# Side-chain swaps in a minibinder against a Bacillus PAS domain

The surface covered by this binder has two adjoining parts: a helical stretch near the target's N-terminus, and the face of a β-sheet. Both are largely hydrophobic, with some polar and charged side chains among them. The target is a PAS fold-4 domain-containing protein from an unclassified Bacillus, and the binder is a 63-residue helical miniprotein.

Target sequence: MMTLVSNSNLSLNKENQLINHVDLHEVFNNMAEGCYYLNSKMEFVFINKAAEAMIEKPKKELIGVCMWNALPNYVNTDVYHYYNKAYNEQKIQSFETITEYSLIPYEIKVIPDQNGILAIFSNISER

Starting binder: MSAEEARRRVEEYQRMLEEAGGPGSPYYALLRAIIEMQGPNLTVEQVKELIRQVKEMEEEAAQ

This is the structural model for those sequences.
Amino acid sequence: MMTLVSNSNLSLNKENQLINHVDLHEVFNNMAEGCYYLNSKMEFVFINKAAEAMIEKPKKELIGVCMWNALPNYVNTDVYHYYNKAYNEQKIQSFETITEYSLIPYEIKVIPDQNGILAIFSNISER
Amino acid sequence: MSAEEARRRVEEYQRMLEEAGGPGSPYYALLRAIIEMQGPNLTVEQVKELIRQVKEMEEEAAQ
């Protein structure tokens, strides 16, 4: 019941912790889907690595900046319309879009709450 | 796993998140979306740990 039992119990606890380890930041930044959150002023609160790559701007330049100022080319697109619709109506929006310049098709889901919107998007070119 | 089993897992994990509270923060919205997208690949213990992490991030942001 002494050292051997204690070592066995400690080893099992460490192994269980390693097996069940999950880190929200790692999941967020390793997702294939791009993801970011905009507050009620449409300013970036957080953004993952996939979204940085799709936007081609580092999060350092985006956090705290209004999306329509940071990415003015999106103001005349369906993105502007559906983001505002999702927030103003407090209803989930889901749409596909292809930007003429990049020619990259995306599927975008916009989930509002009272504080802002969460946008989740993925490149659907692989079909 | 079947599509119906995957949906049941997602619904179970979403209920766990709602029961834990915290619906008013961006981190809660993030975890809810992760559960929708990757929930079938998560265990109950992993979801509990993610909920604990969201609560820690909410507390830190409130400072």

Binder helix 2 lay across the target's helical L24, V27 and F28 and its strand residues Y37, F46, L118 and I120. Binder helix 3 ran past target V22 and L24.

All complexes here were modeled, so every structure and binding outcome is a prediction rather than a measurement. Each variant was built from, and compared with, the best design so far, called the template. Swaps always refer to binder positions.

## L30Y/I34V/Q38E

The helix 2 variant L30Y/I34V/Q38E came out behind the starting design in the prediction. Y30 kept leucine's contacts with target L24, F28 and F46 and added a hydrogen bond to H25. V34 picked up target F28, and E38 settled against target V27 and M31. These gains did not explain the loss, although a rigid aromatic ring may have been awkward at position 30.

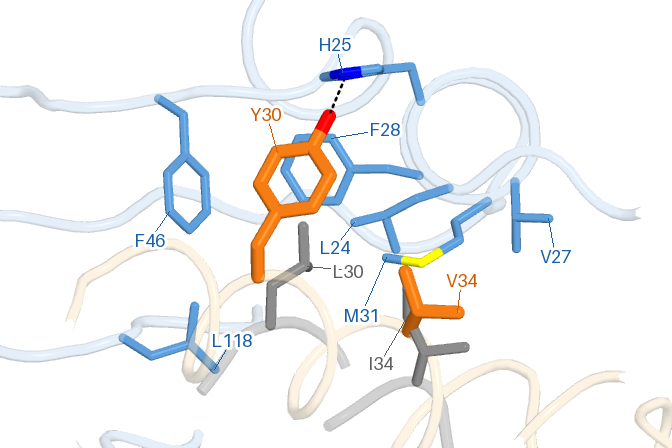
L30Y and I34V near target L24, H25, V27 and F28, with old side chains in gray, new ones in orange and target residues in blue. In every panel, a dashed line is a polar contact in that particular model; the text counts only contacts that most of the models share.

## A33G/E45Y/L50I

With A33G/E45Y/L50I, the prediction fell far behind the template. Removing the alanine methyl group left position 33 scarcely touching target L118 and I120, and glycine also tends to destabilize helices. On helix 3, I50 held target V22 but lost L24, while position 45 had no lasting contact before or after. Thinner hydrophobic packing on both helices was a plausible cause.

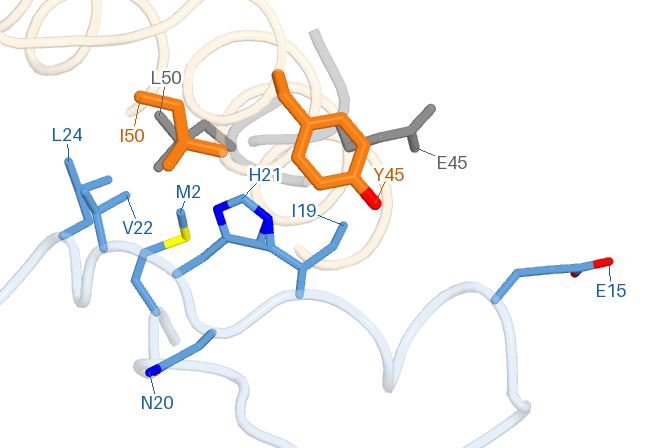
L50I and E45Y, with target residues including V22 and L24.

## L30M

The single swap L30M came out far ahead in the prediction and became the template. Methionine retained target L24, F28 and F46 and also packed against H25. Nearby, binder A29 gained target L118, and binder I34 gained target M31. Since tyrosine had also reached H25, the advantage probably lay in how a flexible, unbranched chain fitted among these residues.

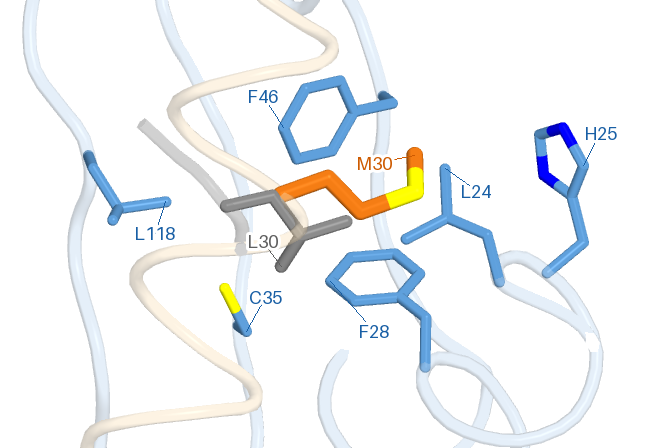
L30M among target L24, H25, F28 and F46.

## Q38N/N41R/E49D

Q38N/N41R/E49D finished behind the template in the prediction. The shorter N38 only grazed target M31, against which glutamine had packed, and position 41 stayed clear of the target. D49 traded packing on target V22 for hydrogen bonds to H21 and the V22 backbone. The polar gains may not have repaid the lost packing.

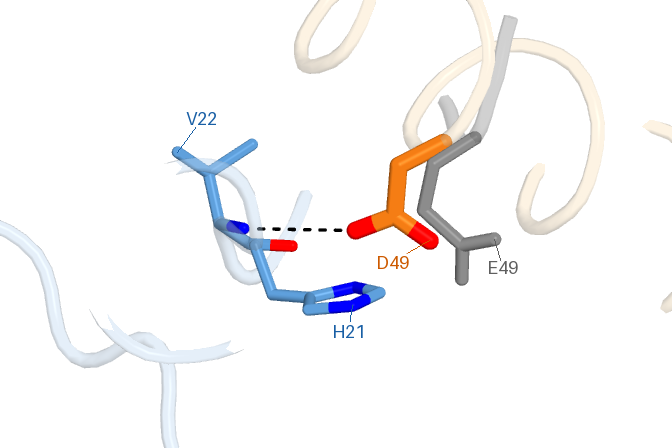
E49D beside target H21 and V22.

## L31V

On its own, L31V put the design behind in the prediction. Leucine had reached from helix 2 to target L24, which the shorter valine hardly touched. Binder I34 also lost target M31, and binder V54 lost target L24. Despite some new contacts elsewhere, this suggested that leucine's length helped enclose the target's L24.

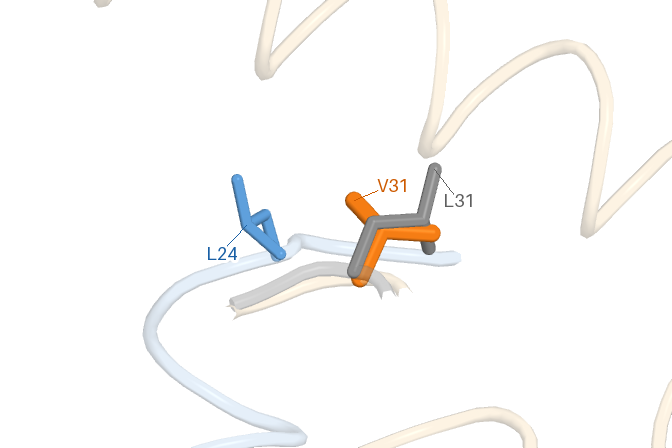
L31V beside target L24.

## M30L/A33Y/L50Q

The prediction placed M30L/A33Y/L50Q behind the template. The binder shifted on the target, and the restored L30 touched F28 and F46 but neither L24 nor H25. Y33 reached target I111 and hydrogen-bonded to target E33, while Q50 kept V22 and L24. Giving up methionine probably contributed, and the bulky tyrosine may have caused the shift.

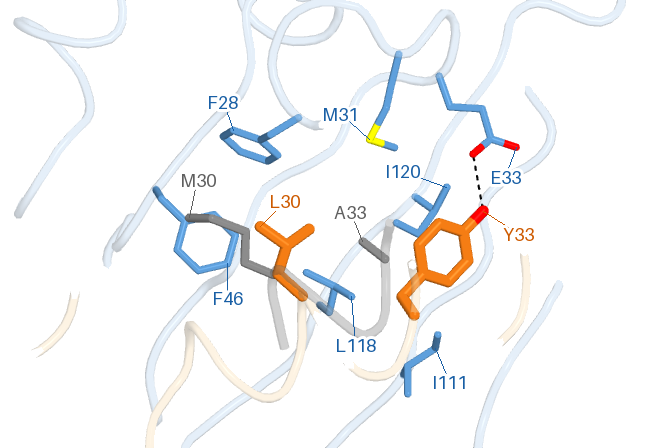
A33Y and M30L with target F28, E33, F46, I111, L118 and I120.

## P26Y/R32F/Q53H

P26Y/R32F/Q53H came out behind in the prediction. Y26 covered the same target residues as proline, Y37, V45 and F46, and F32 replaced arginine against I111. H53 kept the hydrogen bond to the target's L24 backbone but lost that to V22. Binder G24 also lost its backbone hydrogen bond to target N115, and binder A33 left I120. The larger rings may have unsettled the fit.

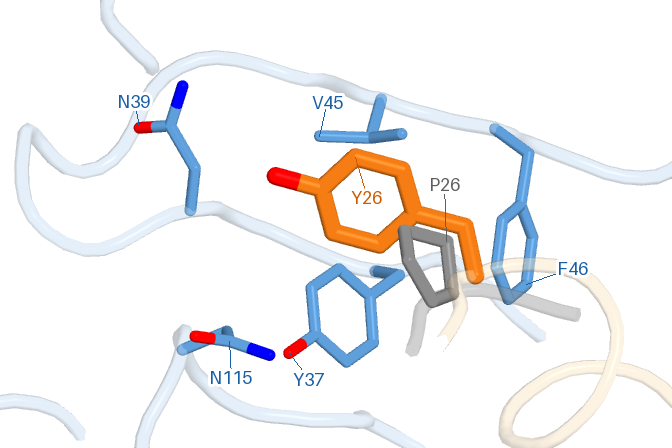
P26Y against target Y37, V45 and F46.

## R32Y/M37V/M57E

R32Y/M37V/M57E moved ahead in the prediction, and all three swaps entered the template. Y32 packed on target I111, a hydrophobic partner plausibly better suited to a ring than to arginine. V37 gave up target I120 but touched target M31 and E33. On helix 3, E57 replaced methionine's packing on target L24 and H25 with a hydrogen bond to H25. No swap could be credited individually.

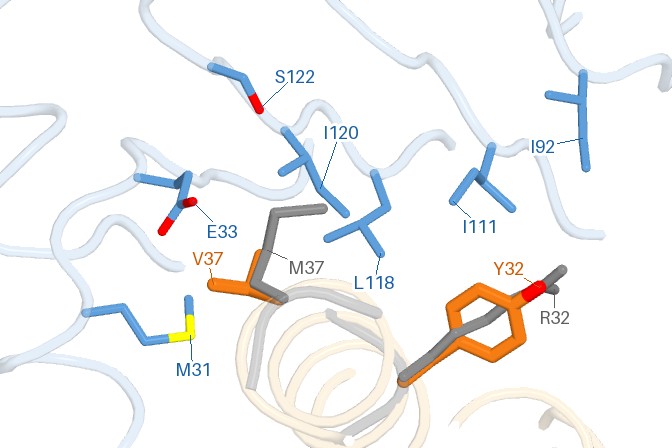
M37V and R32Y with target M31, E33, I111 and I120.

## L50Y

L50Y trailed the new template in the prediction. Leucine had bridged target V22 and L24, whereas tyrosine touched only L24. Its helix 3 neighbors Q46 and E49 lost V22 as well. The ring probably kept this helix from lying against the target loop, a cost that gains elsewhere did not offset.

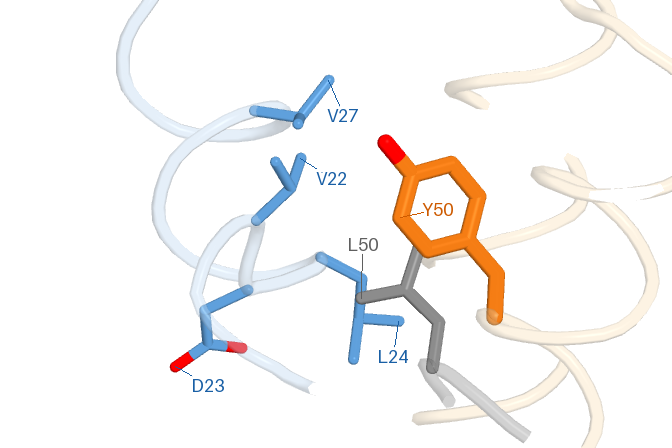
L50Y near target V22 and L24.

## E36K

The charge reversal E36K came out level in the prediction and was not kept. Glutamate had formed a salt bridge with target K109 and packed on I120. Lysine instead packed against K109 and I111, so either the salt bridge contributed little or the new packing made up for it.

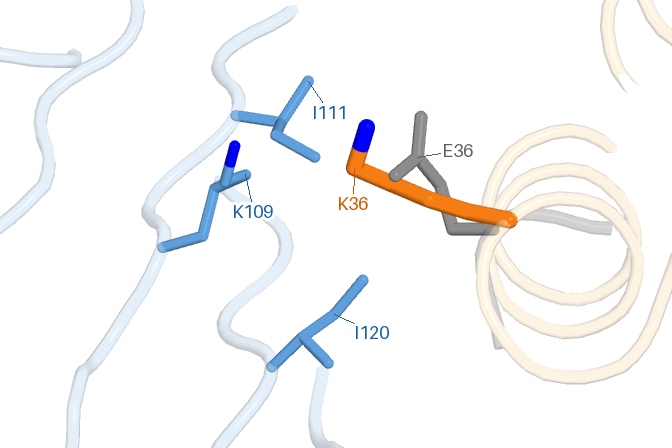
E36K with target K109, I111 and I120.

## E49K

E49K made no clear difference to the prediction, and the template stood. Lysine packed on target V22 just as glutamate had, while binder Q53 exchanged its hydrogen bond to the V22 backbone for one to target D23. The hydrocarbon part of side chain 49 seemed to matter more than its charge.

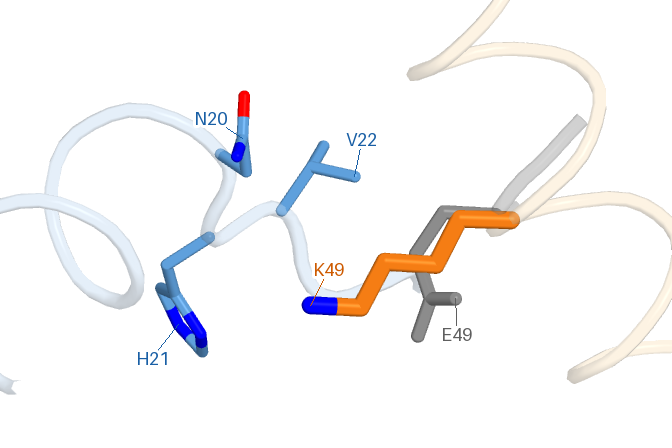
E49K beside target H21 and V22.

## A29I/M30I/Q53E

A29I/M30I/Q53E landed far behind in the prediction. I29 added target L118, but the β-branched I30 lost H25, as did the hydrogen bond from binder E57. E53 lost the hydrogen bond to the target's V22 backbone and brought a negative charge close to D23. Both repulsion and a poorer fit around H25 were plausible causes.

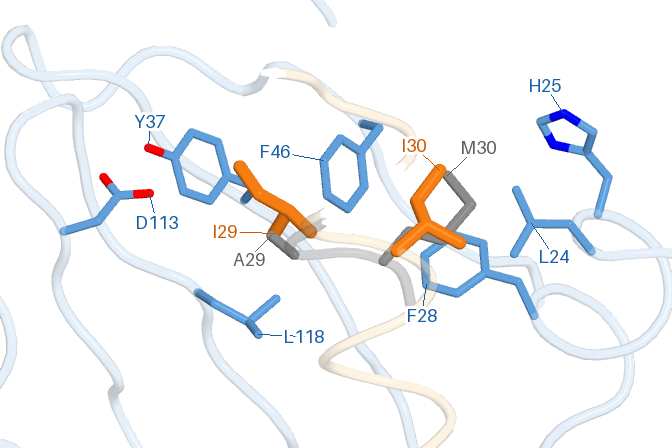
M30I and A29I with target H25, F28, Y37, F46 and L118.

## E49R

With E49R, the prediction stayed about even, and the swap was not adopted. Arginine kept target V22 and extended to H21, while binder Q53 again switched from the V22 backbone to target D23. As with lysine, a long side chain appeared to serve here regardless of charge.

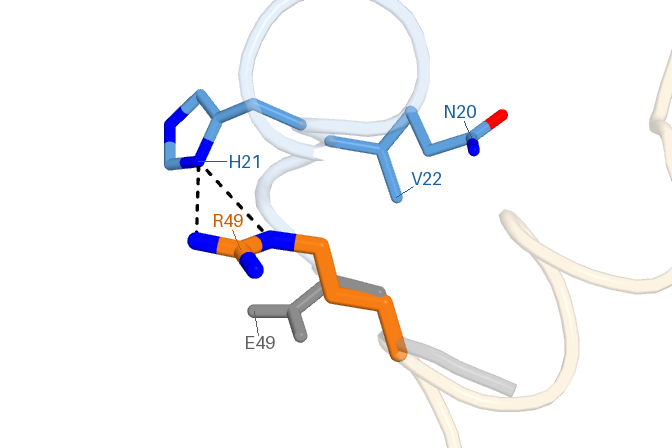
E49R beside target H21 and V22.

## P23S/Y27A/Q38V

P23S/Y27A/Q38V came out ahead in the prediction and became the template. S23, in the loop before helix 2, just brushed target D113, and binder G24 regained its backbone hydrogen bond to N115. A27 gave up tyrosine's contact with target H25, against which binder E57 now packed. V38 replaced glutamine on target M31, a suitably nonpolar pairing. Which swap helped remained unresolved.

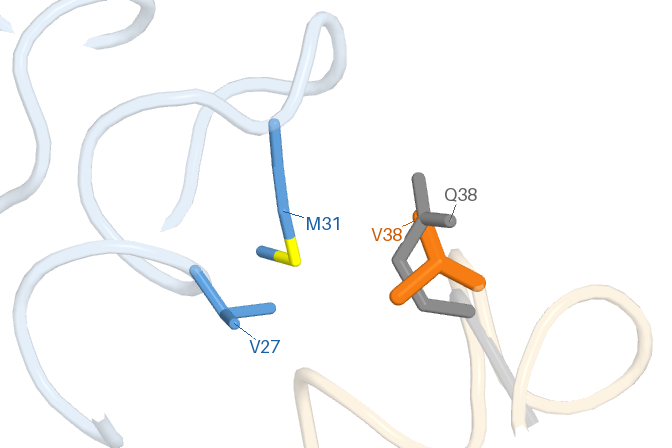
Q38V near target V27 and M31.

## Y32P

Y32P dropped the design far behind in the prediction. Tyrosine had covered target I111 and L118, but proline barely reached L118. Proline also lacks the amide hydrogen needed within a helix. A distorted helix 2 would explain why binder L31 and I34 lost target L24 and M31, respectively.

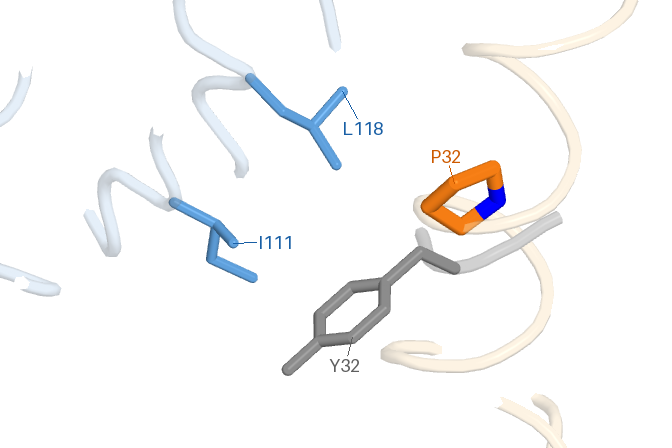
Y32P with target I111 and L118.

## A33R/V37F/E57I

For A33R/V37F/E57I, the prediction came out far behind the template. R33 put a positive charge near target K109, at a hydrophobic site that alanine had occupied. F37 added target I120, but I57 lost the hydrogen bond to H25. Binder Y32 and I34 also lost target I111 and L24, respectively, suggesting that crowding compounded the repulsion.

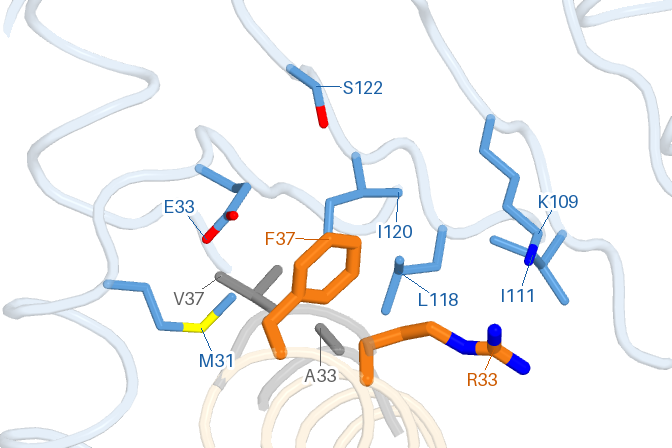
A33R and V37F with target M31, E33, K109, L118 and I120.

## The resulting design

The best design carried P23S/Y27A/L30M/R32Y/M37V/Q38V/M57E. It came out far ahead of the starting binder in the prediction, with a confidently modeled interface.

Final binder: MSAEEARRRVEEYQRMLEEAGGSGSPAYAMLYAIIEVVGPNLTVEQVKELIRQVKEEEEEAAQ

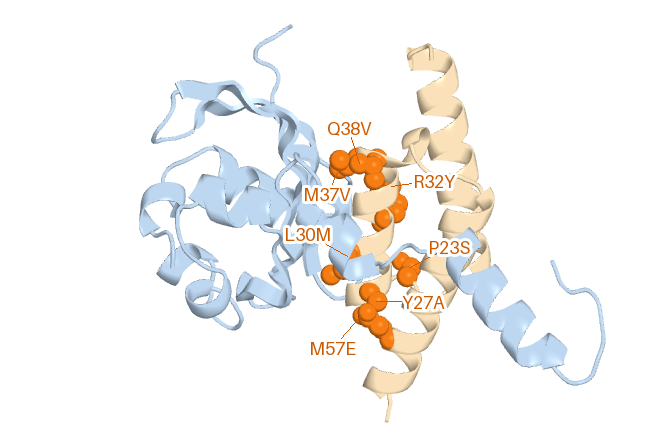
The final complex, with the target in pale blue, the binder in pale orange and side chains that differ from the start as orange spheres.

## What this target wants from a binder

The predictions favored a close hydrophobic fit around target L24 and F28. Methionine at binder position 30 gave the clearest gain, supported by leucine at 31 and isoleucine at 34. Leucine at 50 bridged target V22 and L24. Over the sheet, the favored design placed compact P26, A29 and A33, with tyrosine at 32 covering target I111 and L118. Valines at 37 and 38 met target M31.

Polar groups served at the margins: binder Q53 bonded to the target backbone, E57 to H25, and the G24 backbone to N115. Charge reversal was tolerated at binder positions 36 and 49.

The predictions argued against proline at binder position 32, valine at 31 and tyrosine at 50. Less certainly, because these came with other swaps, they disfavored glycine or bulky residues at 33, tyrosine or isoleucine at 30, and an acidic residue at 53 beside target D23.